# Supplementary Note: Mutational Analysis of a Nanobody Against the Protease Prp

The target was the ribosomal processing cysteine protease Prp from Thermotogales, and the chain shown may be only one domain of it. Prp is a bacterial enzyme that trims a ribosomal protein. The binder was a nanobody (VHH). The structures and the binding effects reported here were all computed; none was measured.

Target sequence: MIKVTFHKMGDKYIGFDVEGHADFEDGVDRVCTAVSVLTTHTVKSITEKFKNMGSYEKRKGFLIFRVKEIDDERSNDFIGALFDSLKDLENRFPSSIHVEVMDDGT

Starting nanobody sequence: DVQLQASGGGSVQAGGSLRLSCVASQNIDDFYLMGWYRQVPGSQRERVALIFGKRIEYAGSVEGRFTISRDNAKNSIYLQMNNLKPEDSAVYYCRARGRGDYWGQGTQVTVSS

The two are predicted to dock like this:
Amino acid sequence: MIKVTFHKMGDKYIGFDVEGHADFEDGVDRVCTAVSVLTTHTVKSITEKFKNMGSYEKRKGFLIFRVKEIDDERSNDFIGALFDSLKDLENRFPSSIHVEVMDDGT
Amino acid sequence: DVQLQASGGGSVQAGGSLRLSCVASQNIDDFYLMGWYRQVPGSQRERVALIFGKRIEYAGSVEGRFTISRDNAKNSIYLQMNNLKPEDSAVYYCRARGRGDYWGQGTQVTVSS
């Protein structure tokens, strides 16, 4: 199971974490591939196009991304779009992916 | 692993001032969030002052009286507490979030009327 945690302060997205080893046992793990492509696309857009990287760490079974400027509307919109897409994926494959939201200040 | 050392607590009269310090064992640029929380026995830990990115947020009850700051060269954050009130009495904890979620051991602040 893949767990994606979106981090917020108020209505602004700070970033997200991806946890869980997405194994391709027989090459049919479409959920893992979709999460990998969508998160990579989002991170590259924010870091390369919007120049808004605060921190980024990627390791086996683990990804943390945070923006530098939380008030950047483009970055906020891109993370929001990622959230919507991953929620749709969760609705279709509830045993393969879990999406949650955390208030980082709590 | 990351260690946070909080200090600077003590006893003061109402209207007094204290300055809290929190020293991290690594570069604080590695954390996307650092800040101060406080806890009164029997209550949940509450947010006092946070730095995340370029933003600073204060609890409404301390805004205008407390100031959070950071010194990257000393791997430290500070909380300047002015015009202290008895209701500010608590154990104050520093927190840092980055790859993990780290808490200091706390420092007692006691404000007498």

Both chains are numbered sequentially as shown, so the nanobody positions do not follow an antibody numbering scheme.

## The site

The modelled site on the target combined strand residues (H7, M9, K12, I14, E57, R59, F62, R66 and M102) with two loop regions. One was the K68–D71 loop. The other was the end of the chain, where D104, G105 and T106 lay. The surface was therefore mixed: greasy side chains such as M9, I14 and I70 sat among acids (E57, E69, D71, D104) and bases (K12, R59, R66, K68).

In the starting model, all three CDRs of the nanobody took part. Y32 in CDR1 and R95 and R97 in CDR3 met the target's chain end, and R99 in CDR3 paired with target E57. In CDR2, F52 and R55 covered the K68–D71 loop and nearby M9. Two framework residues, Y37 and R47, also reached the chain end. Each mutation below was made in the template, meaning the best design available at that point.

## Y32F

Y32F was predicted to be strongly detrimental to binding, and the template was kept. Binder Y32, in CDR1, had rested against I14, R66 and D104 of the target and hydrogen-bonded to D104. For F32 the model gave no trustworthy placement, so its contacts could not be read. The mutation removes only the hydroxyl group, so the likeliest reason is the loss of the polar partner for D104.

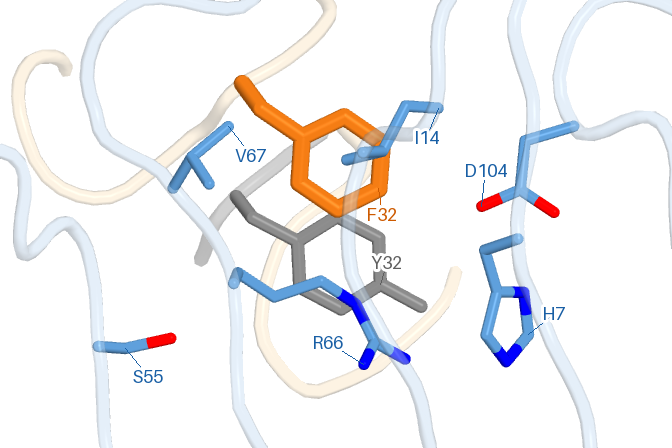
Close-up of Y32F, with the old side chain in gray, the new one in orange and target residues, including I14, R66 and D104, in blue. Each close-up shows one of several predicted models, with close polar atoms joined by dashes; the description keeps to bonds found in a majority of the models.

## R95L

Taken on its own, R95L was predicted to be binding-neutral, and the template was left unchanged. Binder R95, in CDR3, had used its side chain to hydrogen-bond to the backbone of target residues D104 and T106. L95 kept no steady contact with the target. Nearby, the hydrogen bond from binder Y37 moved from the backbone of G105 to that of T106. The new Y37 bond may have offset part of the loss, but the contacts do not fully explain why so little changed.

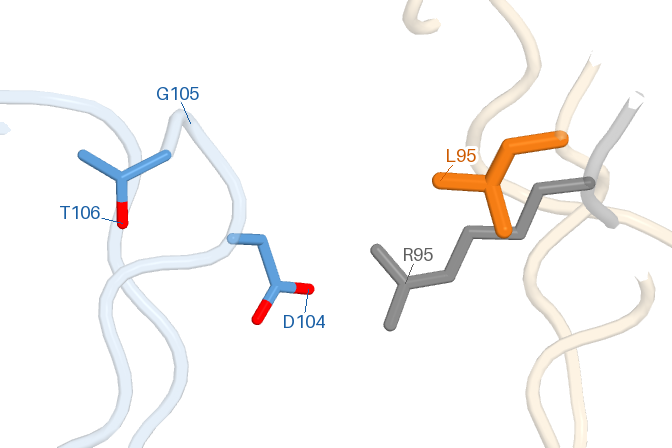
Close-up of R95L beside target residues D104, G105 and T106.

## F52V

For variant F52V, the predicted target affinity was higher than the template's, and the mutation was carried forward. Binder F52, in CDR2, had lain against M9 and I70 of the target. The smaller V52 touched the same two residues, and neighboring binder residue L50 now reached M9 as well. The site here is greasy, so both side chains suit it chemically. A plausible reason for the gain is that the slimmer valine let the surrounding loop sit closer.

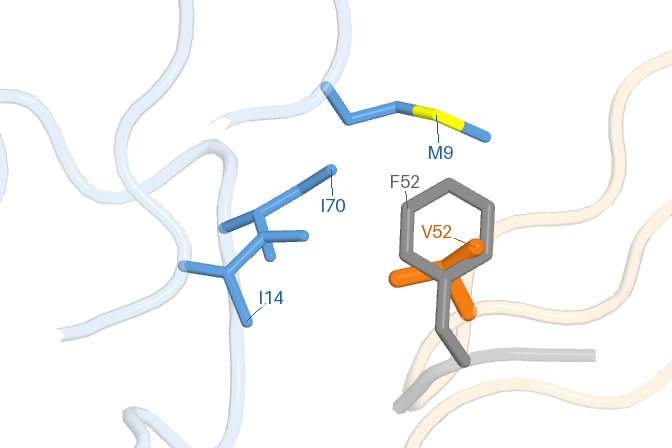
Close-up of F52V beside target residues M9, I14 and I70.

## K54D

Summed up in a word, the predicted effect of K54D was "better", and D54 joined V52 in the template. Binder K54, in CDR2, had made only marginal contact with target residues K68 and E69. D54 lay against K68 and formed a salt bridge with it, along with a hydrogen bond between the two backbones. Its negative charge also came near that of E69, which is unfavorable. The inferred reason for the gain is the charge reversal, which put an acid rather than a second base beside K68.

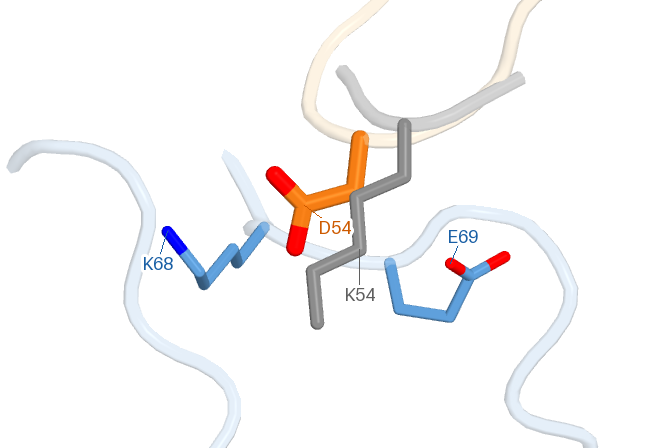
Close-up of K54D beside target residues K68 and E69.

## R55I

As far as predicted binding to the target went, R55I was strongly detrimental, and the template stayed as it was. Binder R55, in CDR2, had covered I70 and D71 and formed a salt bridge with D71. I55 still had greasy contact with I70 and also touched E69, while binder Y37 gained contact with G105. These additions evidently did not compensate. Isoleucine has no polar group to offer a stretch that includes two acids, and this probably accounts for the loss.

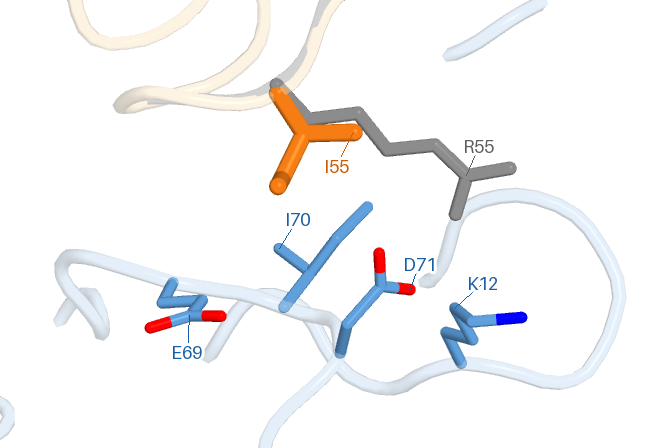
Close-up of R55I beside target residues K12, E69, I70 and D71.

## Y32W

Y32W appeared strongly detrimental to binding in the prediction, and Y32 was retained. The tyrosine had touched I14, R66 and D104 of the target and hydrogen-bonded to D104. W32 kept that hydrogen bond and the contact with R66, but no longer lay against I14 or D104. Tryptophan is aromatic and can hydrogen-bond, so a lack of either property cannot be the cause. Its greater bulk is the more likely problem.

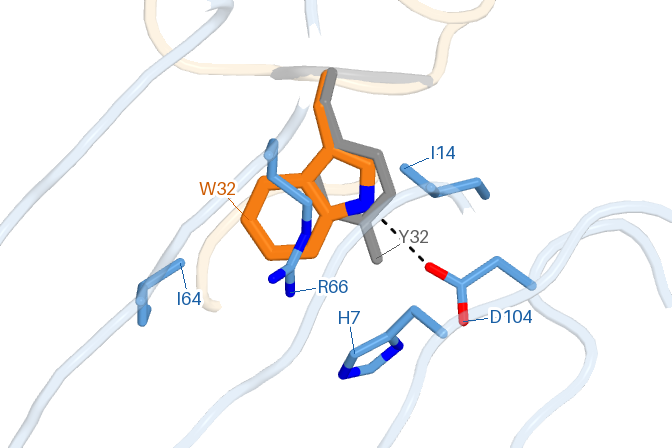
Close-up of Y32W beside target residues H7, I14, I64, R66 and D104.

## R99Y

Taken on its own, R99Y was predicted to disfavor binding, by a plain margin rather than a large one, and it was not adopted. Binder R99, in CDR3, had formed a salt bridge with target E57, although its charge also sat near that of target R59. Y99 replaced the salt bridge with a hydrogen bond to E57 and added contacts with E57, F62 and I64. The contact list thus grew while the prediction worsened. The probable reason is that an uncharged side chain answers the acid at E57 less well than arginine does.

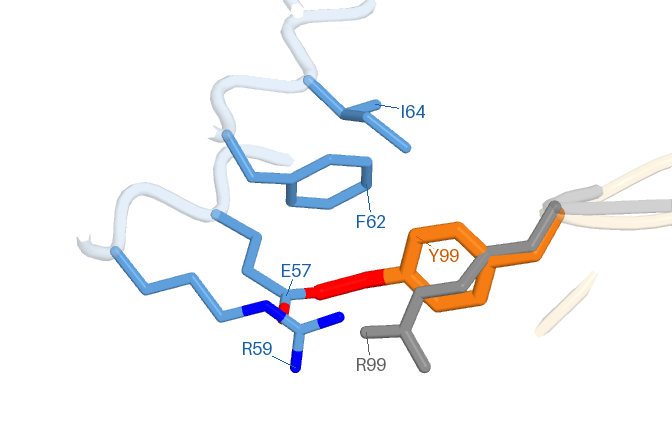
Close-up of R99Y beside target residues E57, R59, F62 and I64.

## R55T

For variant R55T, the predicted target affinity was higher than the template's, and T55 was carried forward with V52 and D54. The arginine it replaced had lain along I70 and D71 of the target, with a salt bridge to D71. T55 gave up that salt bridge but hydrogen-bonded to E69 and to the backbone of I70, and it still touched I70. Binder Y37 gained contact with G105, while binder E57 came close to the like charge of target D71. Threonine is small and carries a hydroxyl group, which plausibly suits a spot that is both polar and greasy.

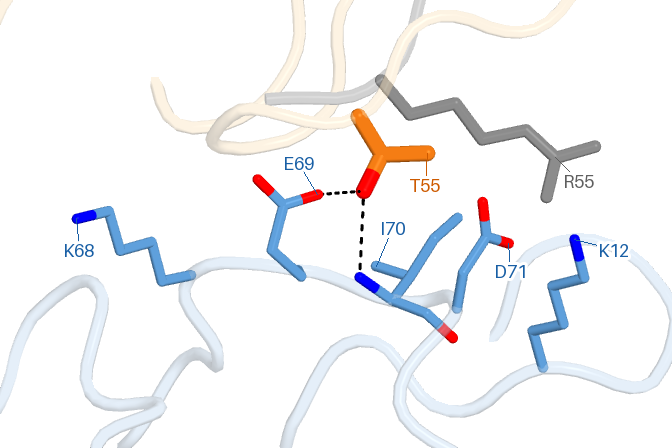
Close-up of R55T beside target residues K12, K68, E69, I70 and D71.

## R95M

In a word, R95M was predicted to be "worse", and by a large margin, so R95 stayed. In the template, the R95 side chain hydrogen-bonded to the backbone of target D104 and T106. The model did not settle on a reliable position for the methionine variant, which leaves no new contacts to compare. Methionine cannot replace those hydrogen bonds, which may be the reason. That account remains doubtful, because the equally greasy R95L had appeared neutral in an earlier template.

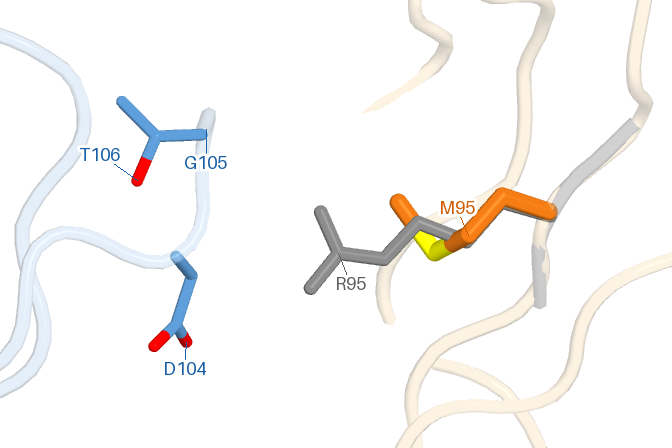
Close-up of R95M laid onto the earlier design's pose, with target residues D104, G105 and T106.

## R95S

As far as predicted binding went, R95S was also strongly detrimental, and the template did not change. The same pair of arginine hydrogen bonds, to the backbone of D104 and T106 on the target, was at stake. Serine is polar but much shorter, and its variant had no dependable modelled pose. Insufficient reach is a reasonable inference, though no contacts were available to test it.

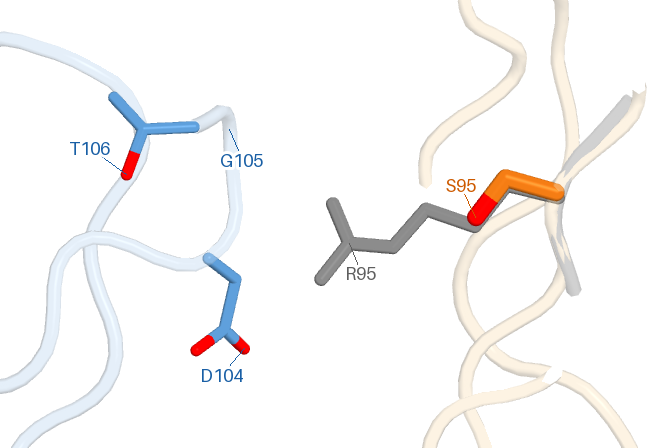
Close-up of R95S laid onto the earlier design's pose, with target residues D104, G105 and T106.

## R97N

R97N was predicted to be strongly detrimental to binding and was not kept. Binder R97, in CDR3, had lain against target D104 and formed a salt bridge with it. No placement of the asparagine variant could be trusted. Asparagine is polar but uncharged, so the likely cause is the loss of the positive charge facing D104.

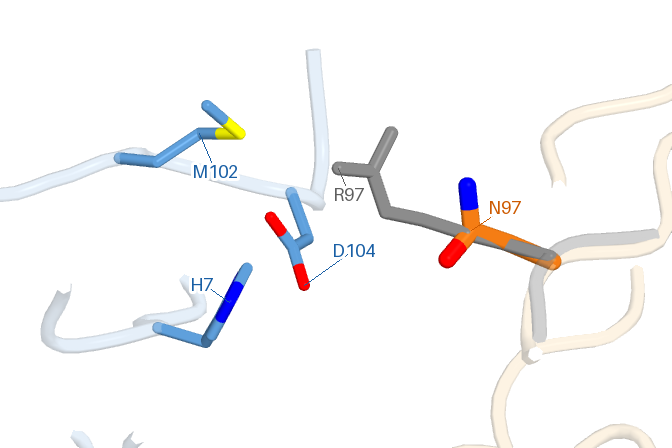
Close-up of R97N laid onto the earlier design's pose, with target residues H7, M102 and D104.

## E57F

Taken on its own, the binder mutation E57F was predicted to disfavor binding strongly, and the template was retained. Binder E57, in CDR2, had touched target M9 and formed a salt bridge with target K12, despite lying near the like charge of D71. The phenylalanine variant gave no well-defined pose. Phenylalanine might have suited M9, but it cannot pair with the charge on K12, and that is the probable weakness.

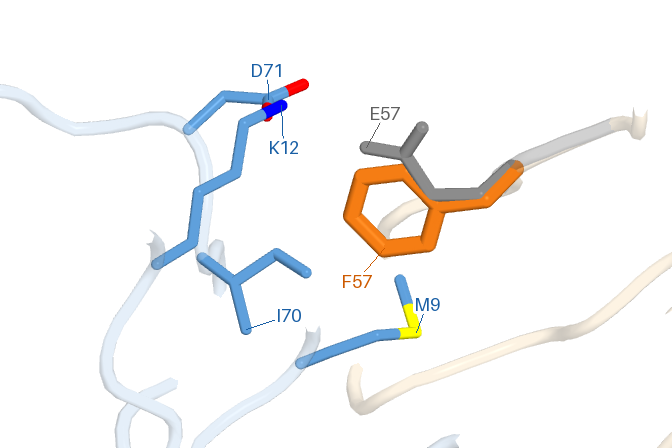
Close-up of the binder mutation E57F laid onto the earlier design's pose, with target residues M9, K12, I70 and D71.

## R95N

For variant R95N, the predicted target affinity was far lower than the template's, and R95 was kept. The arginine's hydrogen bonds to the backbone of target D104 and T106 were again the contacts at risk. The model offered no reliable arrangement for N95. Asparagine can hydrogen-bond, so polarity alone was evidently not enough; its shorter side chain may be the limitation.

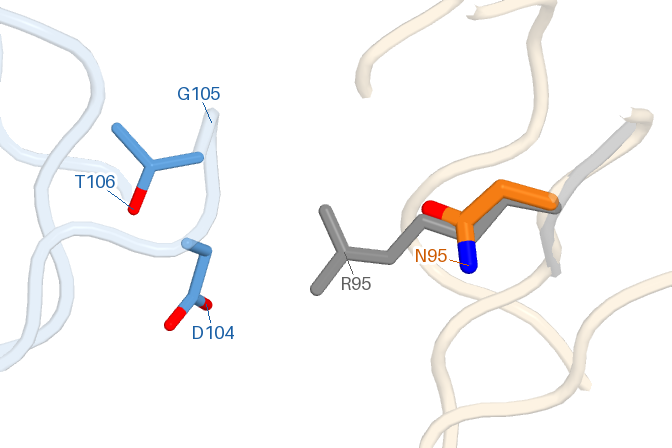
Close-up of R95N laid onto the earlier design's pose, with target residues D104, G105 and T106.

## L33N

The predicted effect of L33N, in a word, was "worse", again by a large margin, and the mutation was dropped. Binder L33, in CDR1, had rested against target D104. With N33 in its place, the computed pose was too uncertain to interpret. The swap exchanged a greasy side chain for a polar one of similar size, so the loss of greasy character is the likely cause, although the single contact with D104 does not show why it mattered so much.

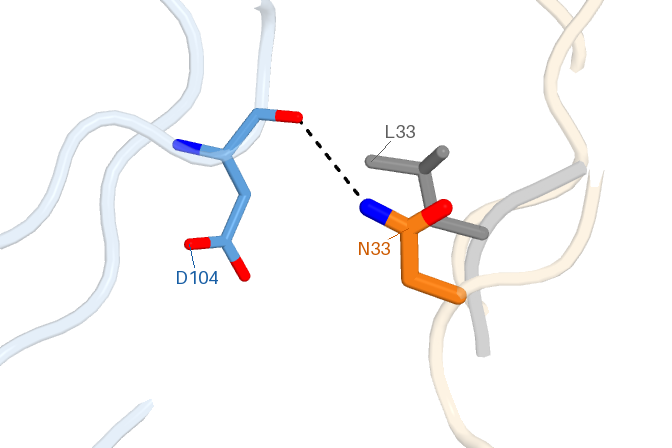
Close-up of L33N beside target residue D104.

## G53F

As far as predicted binding to the target went, G53F was strongly detrimental, and G53 was retained. This CDR2 glycine had only grazed target K68. F53 touched much more of the target: G54, S55, R66 and K68. The added contact did not translate into a better prediction. The likeliest reason is size, since a large aromatic ring had to fit where there had been no side chain.

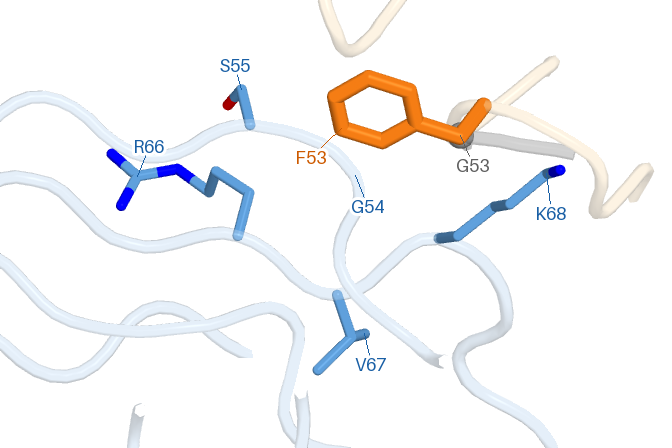
Close-up of G53F beside target residues G54, S55, R66, V67 and K68.

## R95K

R95K appeared detrimental to binding in the prediction, plainly but less severely than the methionine, serine and asparagine variants, and it was not adopted. Like R95, K95 hydrogen-bonded to the backbone of target D104 and T106. Lysine also keeps the positive charge. The listed contacts were therefore the same before and after, and they do not explain the drop.

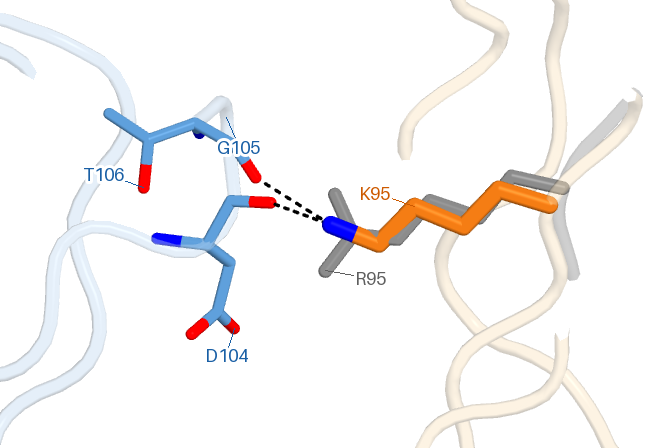
Close-up of R95K beside target residues D104, G105 and T106.

## D54K

Taken on its own, D54K was predicted to disfavor binding strongly, so D54 stayed in the template. This change restored the original residue, but in a design that now also carried T55. D54 had contacted target K68 through a salt bridge and a backbone hydrogen bond. K54 instead touched D71 and hydrogen-bonded to it through its own backbone, and the whole pose shifted. Binder T55 gained a hydrogen bond to K12, and R97 gained one to the backbone of D104. Meanwhile, Y32 lost R66, Y37 lost contact with G105, and L33 moved from D104 to M9. The loss of the opposite charge at K68 probably contributed.

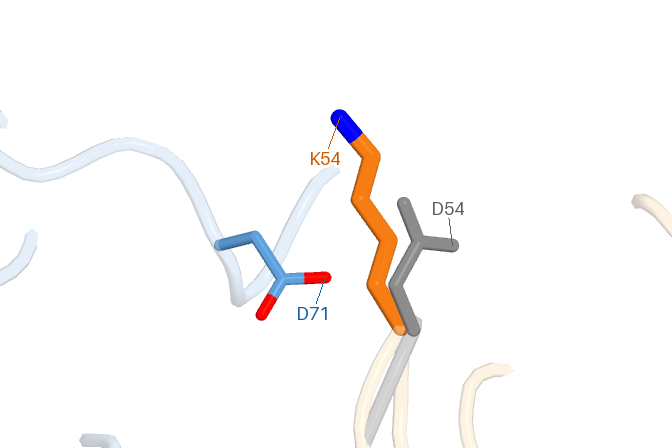
Close-up of D54K, with the old binder laid onto the new pose, and target residue D71.

## R95Y

For variant R95Y, the predicted target affinity was far lower than the template's, and the arginine remained. It had held the backbone of target D104 and T106 through side-chain hydrogen bonds. The tyrosine variant could not be placed with confidence. Tyrosine can hydrogen-bond but is bulky and aromatic, so a poor fit of its ring is a possible reason.

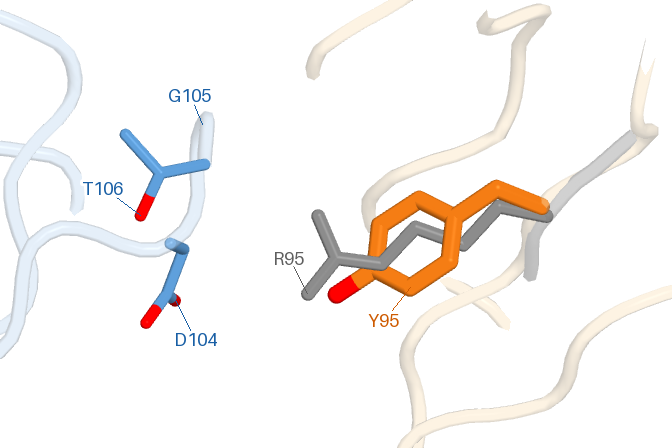
Close-up of R95Y laid onto the earlier design's pose, with target residues D104, G105 and T106.

## T55Y

In a word, the predicted effect of T55Y was "neutral", and T55 was kept. The threonine had hydrogen-bonded to target E69 and to the backbone of I70 while touching I70. Y55 showed neither hydrogen bond but spread over M9, K12, I70 and D71. Binder Y37 lost contact with G105, and binder E57 no longer sat close to the like charge of D71. The broader contact of the larger side chain may have balanced the lost hydrogen bonds.

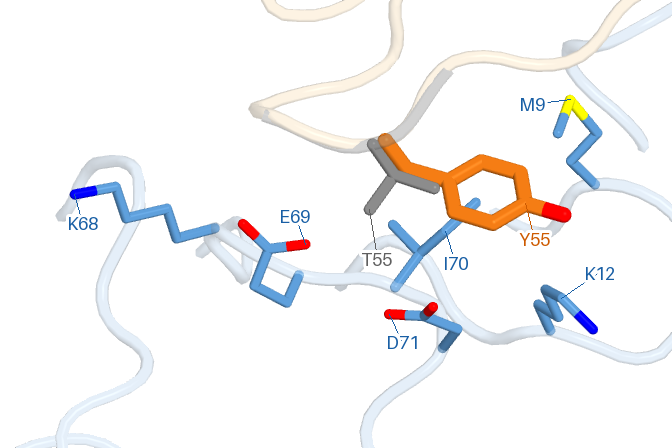
Close-up of T55Y beside target residues M9, K12, K68, E69, I70 and D71.

## The final design

The best design overall carried F52V, K54D and R55T, all in CDR2, and its predicted binding was far better than that of the starting nanobody.

Final nanobody sequence: DVQLQASGGGSVQAGGSLRLSCVASQNIDDFYLMGWYRQVPGSQRERVALIVGDTIEYAGSVEGRFTISRDNAKNSIYLQMNNLKPEDSAVYYCRARGRGDYWGQGTQVTVSS

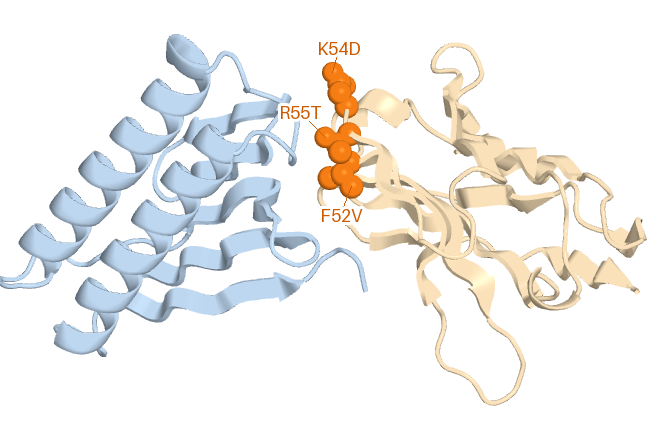
The whole final complex, with the target in pale blue, the binder in pale orange and the side chains that differ from the start shown as orange spheres.

## What this target wants from a binder

The predictions favor a binder that matches the site's alternating charges and keeps its greasy contacts compact. In CDR2, position 52 favored valine over phenylalanine against M9 and I70. Position 54 favored an acid facing K68, a preference supported by mutations in both directions. Position 55 favored threonine over arginine; tyrosine was predicted to do about as well as threonine, whereas isoleucine, with no polar group, was strongly disfavored. Binder E57 should probably stay acidic to pair with K12, and G53 should not be replaced by a bulky aromatic.

In CDR1, position 32 favored tyrosine itself: phenylalanine lacks its hydroxyl and tryptophan is larger. Position 33 favored leucine over polar asparagine.

In CDR3, arginine was favored at position 97, facing D104, and at position 99, facing E57, though only one replacement was tried at each. Position 95 also favored arginine, but with more doubt. Lysine was predicted to be worse despite making the same hydrogen bonds, and methionine, serine, asparagine and tyrosine were worse still. Leucine appeared neutral, but only in the starting design, and it was not tried again once CDR2 had changed.

More contact was not a dependable guide. G53F and R99Y both touched more of the target and were still predicted to bind less well. For this site, the predictions favor suitable charge and size over sheer contact area.